Mutating a minibinder against a Microbulbifer antitoxin-like protein

The target is an antitoxin Xre/MbcA/ParS-like toxin-binding domain-containing protein from Microbulbifer, possibly just one domain of it.

Target sequence: MHKIQVDPEHALAEGFFGAAAALGLGNTELMAVLGLSRSSLGRLKQGGTIDPCSKTGEIAMLVIRIYRSLVPLNGGDTANIRHFMQTYNHHLGGRPLELIQRIDGLARTCNYLDAIRGAA

Starting binder sequence: DDEDEEFVEEIIEENEDVLEELIENGMPDLAFYLLFYFIAKVIDEEEDDDEEERAKLRNQAAIQFDEWLKQ

All structures and binding effects here were computed rather than measured, and they may be mistaken.

The first mutant was D17W/M27K. In the binder's first helix, D17 grazed target K3, while M27, in the following loop, lay against target P52 and M61. Computed binding went down sharply, and no reliable pose emerged. Putting a charge on a hydrophobic patch may have been costly, although the tryptophan could also have contributed.

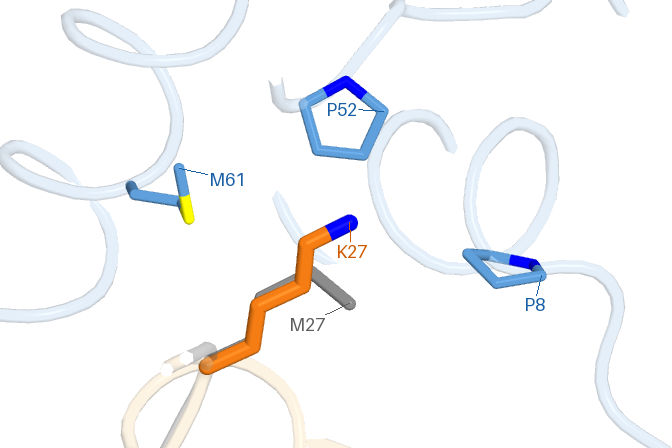
M27K overlaid on the earlier pose near target P8, P52 and M61, with the old side chain gray, the new one orange and target residues blue. Here and below, any dashes link polar atoms that lie close in one sampled model; the description keeps to bonds found in a majority of the models.

D29W/F65S was also made from the starting design. D29, in the binder's second helix, touched target I64 and formed salt bridges with target R65 and R68. F65, in the third helix, rested on that same R68. The pair was predicted to be strongly deleterious. The binder could not be placed with confidence, plausibly because the arginines had lost an acidic partner and R68 an aromatic neighbor too.

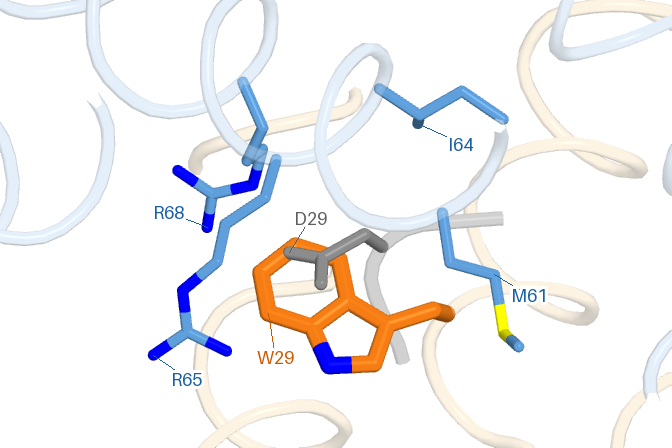
D29W with target M61, I64, R65 and R68.

In F32A/D66W, the mutations replaced a second-helix phenylalanine lying against target R68 and a third-helix aspartate paired with target R68 and R117. The modelled interface deteriorated greatly, leaving no trustworthy pose. An arginine offers both a charged tip and a greasy stem, and this mutant probably gave up interactions with each.

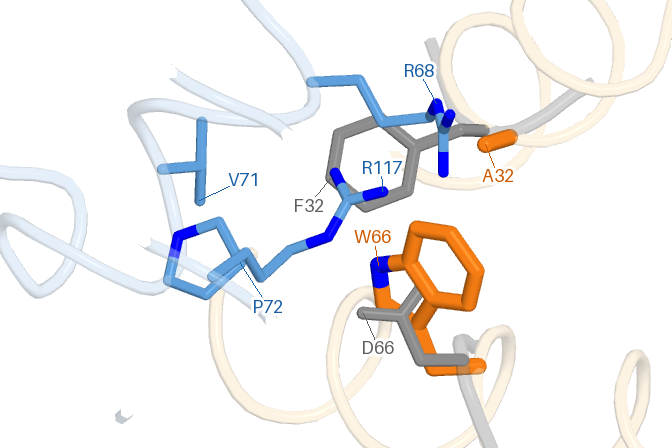
D66W and F32A with target R68, V71, P72 and R117.

D17A/F32D changed the binder aspartate that brushed target K3 and the phenylalanine on target R68. It was predicted to be neutral and was not kept. A17 made no lasting contact, while D32 stayed against R68 and formed a salt bridge with it. Elsewhere, binder D29, A62 and F65 lost their packing on target I64, P72 and R68, respectively. The new charge pair may have roughly offset those losses.

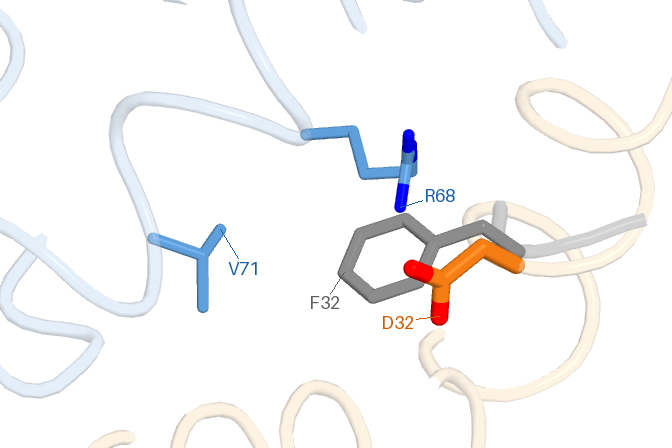
F32D with target R68 and V71.

Next came F38L/A55Q. Binder F38, in the second helix, contacted target I4, and A55, in the third, sat against G76 in a target loop. Computed binding fell, and the pose was uncertain. Glutamine may be too long for such a close approach to the backbone, or leucine may cover I4 less well than the ring did.

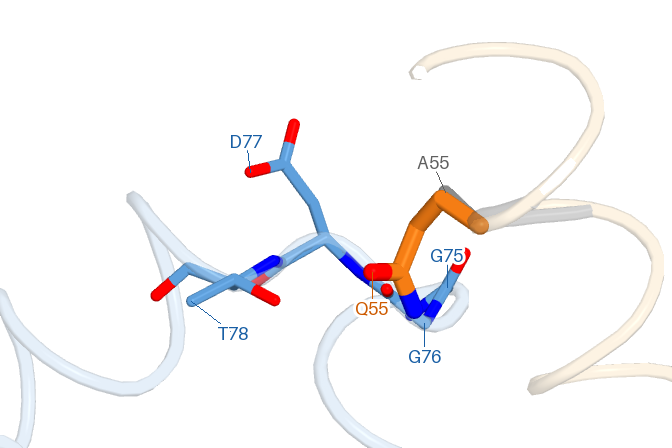
A55Q overlaid on the earlier pose near target G75, G76, D77 and T78.

K41Y/N59H combined a second-helix lysine that had no consistent target contact with a third-helix asparagine resting on target G75. This was predicted to be deleterious. Without a dependable pose the cause was unclear, though a rigid histidine ring might fit poorly against the glycine loop.

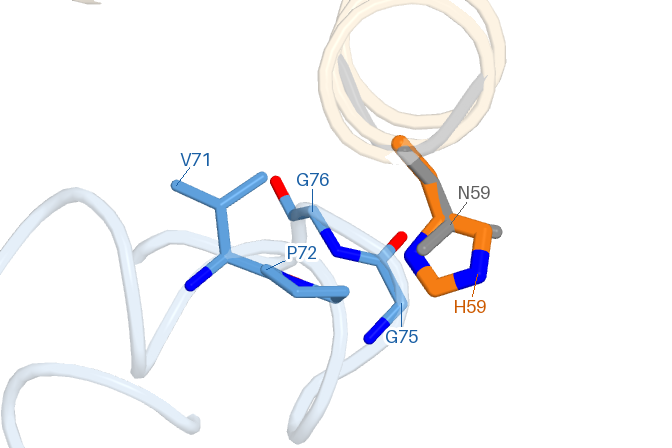
N59H overlaid on the earlier pose near target V71, P72, G75 and G76.

N59V/A62S altered the same asparagine on target G75, along with the binder alanine one turn later, which lay against target V71 and P72. The modelled interface improved, and this became the best design so far, carrying both mutations forward. V59 kept the G75 contact, whereas S62 only skimmed V71 and P72. A compact nonpolar valine may sit against the loop without the cost of burying an amide, but the two mutations were not separated.

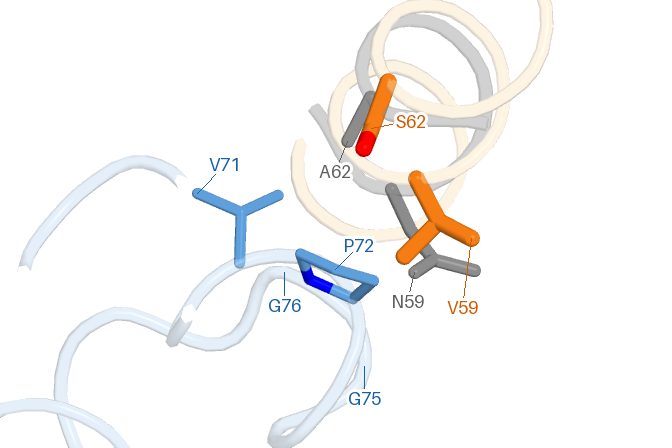
N59V and A62S with target V71, P72, G75 and G76.

On this background, F32D/K41W replaced binder F32, now touching target V71 as well as R68, and K41, which still had no steady partner. Computed binding dropped steeply. D32 again formed a salt bridge with R68 but did not reach V71, and W41 found no partner. Binder V18, D29 and F36 also came away from target V6, I64 and V71, respectively. Since F32D had appeared in a neutral mutant, the difference may lie in the accompanying mutation or the altered background.

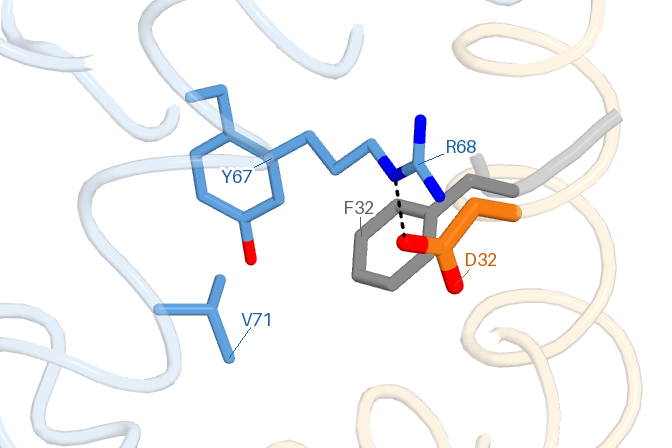
F32D with target Y67, R68 and V71.

N15T/L30M changed a first-helix asparagine that lightly touched target H2 and a second-helix leucine seated on target A11 and L12. A large deleterious effect was predicted. T15 lost the light contact, and M30 touched the same residues as leucine. The contacts did little to explain so large a drop, although a longer, more flexible methionine may fit this spot less well.

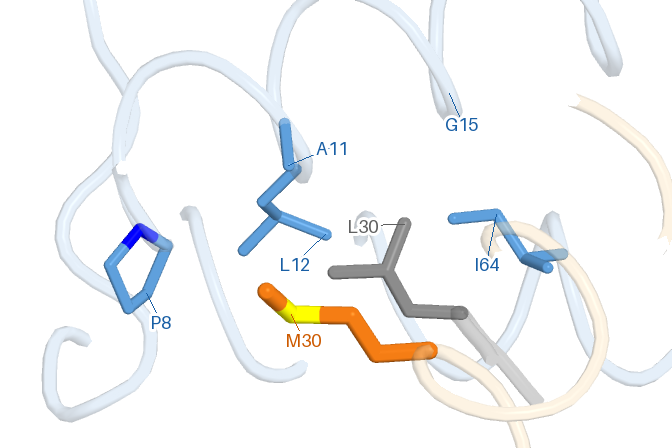
L30M with target P8, A11, L12, G15 and I64.

In K41Y/L69A, the binder's unengaged lysine was mutated together with a leucine near the end of the third helix that just reached target R68. The modelled interface deteriorated. Neither new residue held a target contact. So little changed at the interface that the cause may lie within the binder's own packing.

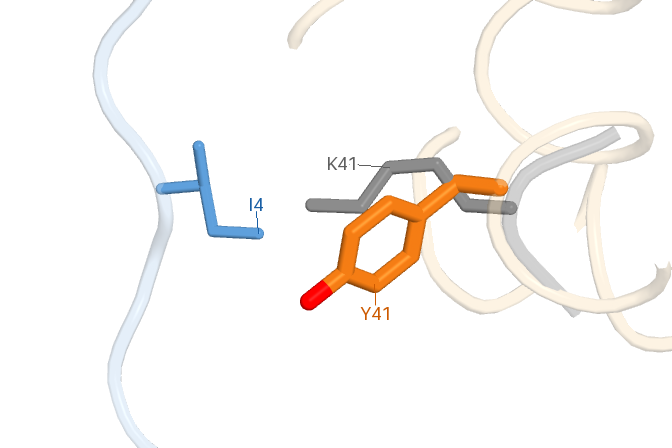
K41Y with target I4.

I11E/K56I involved positions in the binder's first and third helices, neither in regular contact with the target. Computed binding went down. E11 stayed out of contact, I56 brushed target G75, and binder M27 gained packing on target P8. These small gains did not account for the result; replacing a hydrophobic isoleucine with a charge may have unsettled the binder's fold.

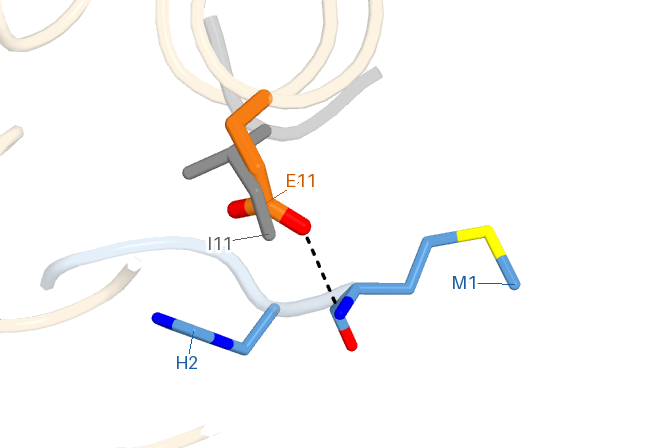
I11E with target M1 and H2.

L30M/F32V changed the binder leucine on target A11 and L12 and the phenylalanine on target R68 and V71. It was predicted to be highly deleterious, and no convincing pose was found. Both mutants containing M30 had now fared badly, which cast suspicion on methionine, though valine's shorter reach at position 32 could also have mattered.

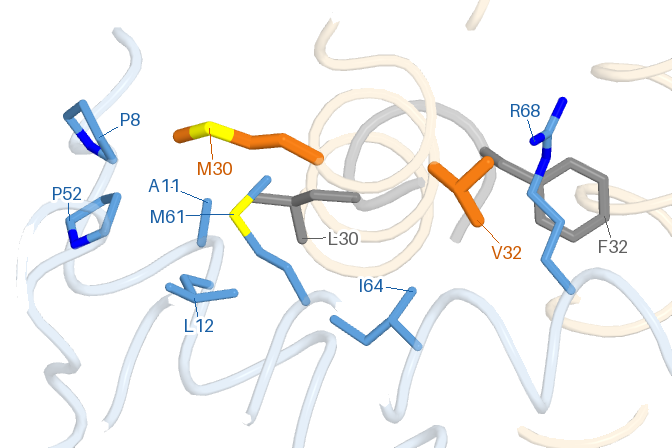
L30M and F32V with target P8, A11, L12, P52, M61, I64 and R68.

L30V/F36H/V42L lay entirely in the binder's second helix. L30 contacted target A11 and L12, F36 lay on target Y67 and V71, and V42 by then had no steady partner. The combination was predicted to be beneficial and became the best design so far. V30 retained leucine's contacts, H36 only grazed V71, and L42 stayed unengaged. Binder L22 gained target A11, and binder M27 gained target P8 and L12, while binder D17 lost a salt bridge it had formed with target K3. Smaller side chains may have let the neighboring residues settle closer, though no single mutation could be credited.

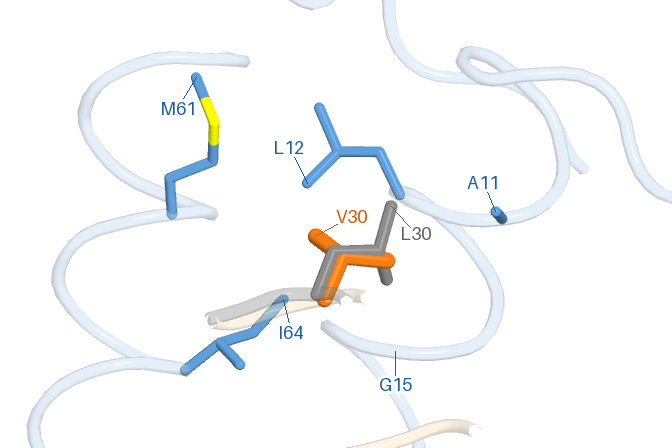
L30V with target A11, L12, G15, M61 and I64.

From there, H36V/Y37K replaced the binder histidine at the edge of target V71 and the adjacent tyrosine, which rested on target I4. Computed binding went up, and both mutations passed into the best design so far. V36 touched target Y67 only lightly, while K37 lay along target E14 and formed a salt bridge with it. That complementary charge was the likeliest source of the gain, although valine's greater comfort in a nonpolar setting could have helped.

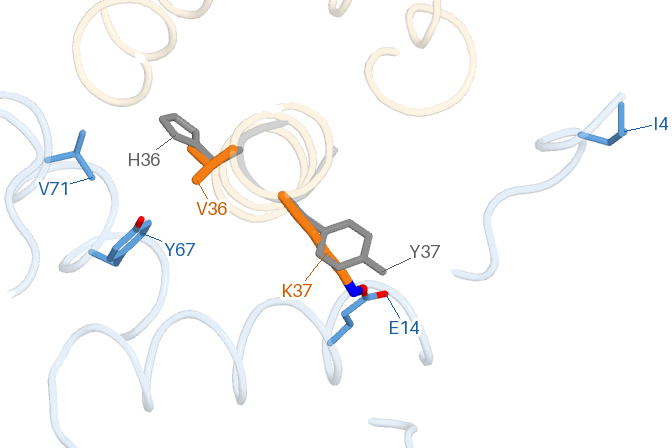
Y37K and H36V with target I4, E14, Y67 and V71.

G26I/D29Y/V59H altered a binder loop glycine that skimmed target M61, the aspartate that touched target I64 and paired with R65 and R68, and the valine on target G75. The modelled interface deteriorated severely, with no credible pose. As with D29W, an aromatic ring had displaced the arginines' acidic partner. Histidine at 59 had also appeared in an unfavorable mutant, and losing glycine might strain the loop, so all three were suspects.

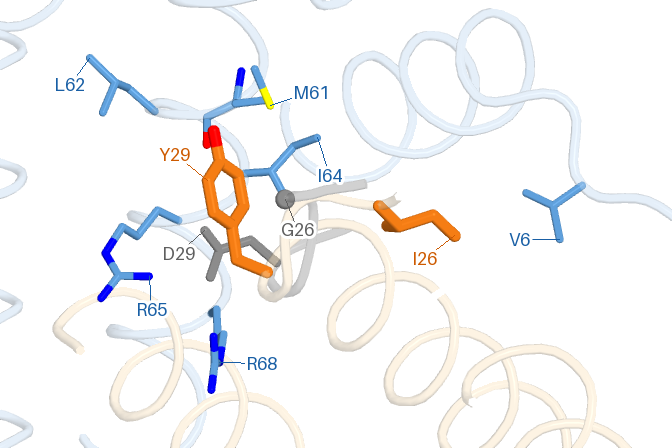
D29Y and G26I overlaid on the earlier pose near target V6, M61, L62, I64, R65 and R68.

K37Y/S62V changed the binder lysine paired with target E14 and the serine that now sat against target P72. Computed binding fell a long way. Y37 made only glancing contact with E14, and V62 packed against target V71 and P72, while binder F32 lost V71. Binder N15 gained hydrogen bonds to the backbone of target H2 and I4, and packed on I4. These additions apparently could not make up for the lost salt bridge, or for possible crowding by the branched valine.

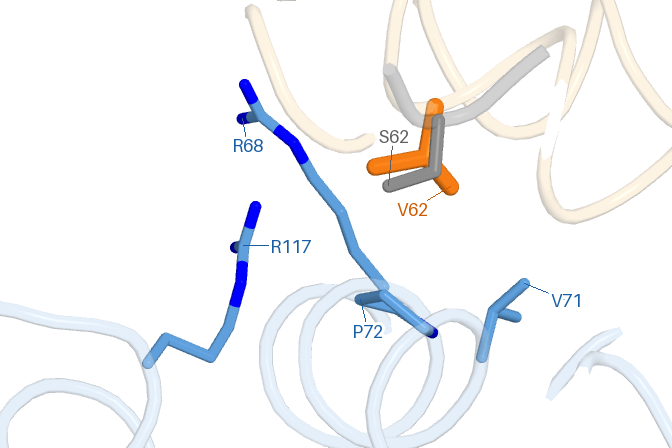
S62V with target R68, V71, P72 and R117.

V30L/Y33W mutated the binder valine on target A11 and L12 and the tyrosine lying across target G15, G18, A19 and Y67. The predicted effect was neutral, and the best design so far was retained. L30 additionally reached target I64, and W33 kept tyrosine's contacts. Binder M27 gained target M61, while binder K37 lost its packing on target E14. The shallow surface left by the target's glycines seemed able to take either ring.

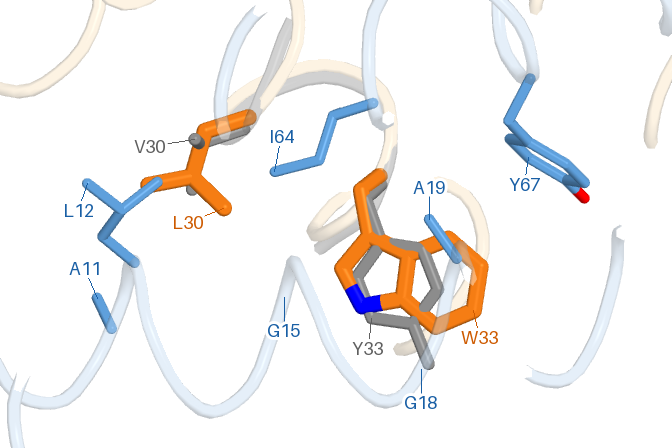
Y33W and V30L with target A11, L12, G15, G18, A19, I64 and Y67.

The best design overall was therefore the one reached with H36V/Y37K, which differed from the start by L30V/F36V/Y37K/V42L/N59V/A62S. Its computed binding was far better than the starting design's, and its interface was predicted with confidence.

Final binder sequence: DDEDEEFVEEIIEENEDVLEELIENGMPDVAFYLLVKFIAKLIDEEEDDDEEERAKLRVQASIQFDEWLKQ

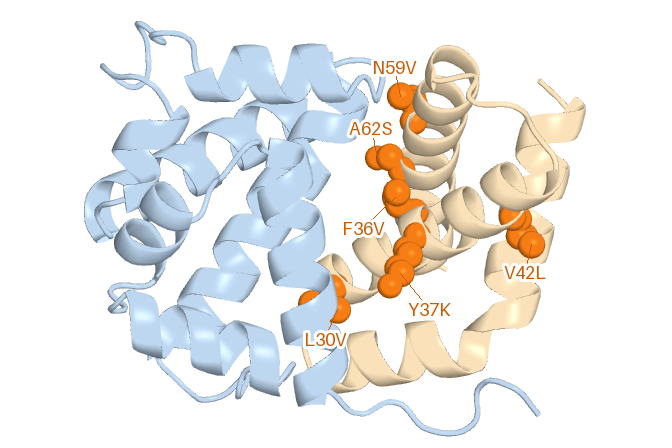
The final complex, with the target pale blue, the binder pale orange and side chains that differ from the start as orange spheres.

For this target, the predictions favor acidic residues at binder positions 29 and 66, facing target R65, R68 and R117, with phenylalanines at 32 and 65 against R68. They favor lysine at 37 opposite target E14 and an aromatic ring at 33 over target G15, G18, A19 and Y67. Binder L22, M27 and a valine or leucine at 30 supply hydrophobic cover for the patch around target V6, P8, A11 and L12. Along target P72, G75 and G76, compact binder residues are preferred: alanine at 55, valine at 59 and serine or alanine at 62, with binder R58 hydrogen bonding to the G76 backbone. Position 36 does not appear to need a large ring.

The predictions argue against aromatic replacements at binder positions 29, 41 and 66, lysine at 27, methionine at 30, alanine or valine at 32, glutamine at 55, histidine at 59 and valine at 62. Because every mutant combined mutations, these preferences are inferences, best supported where they recurred with different partners.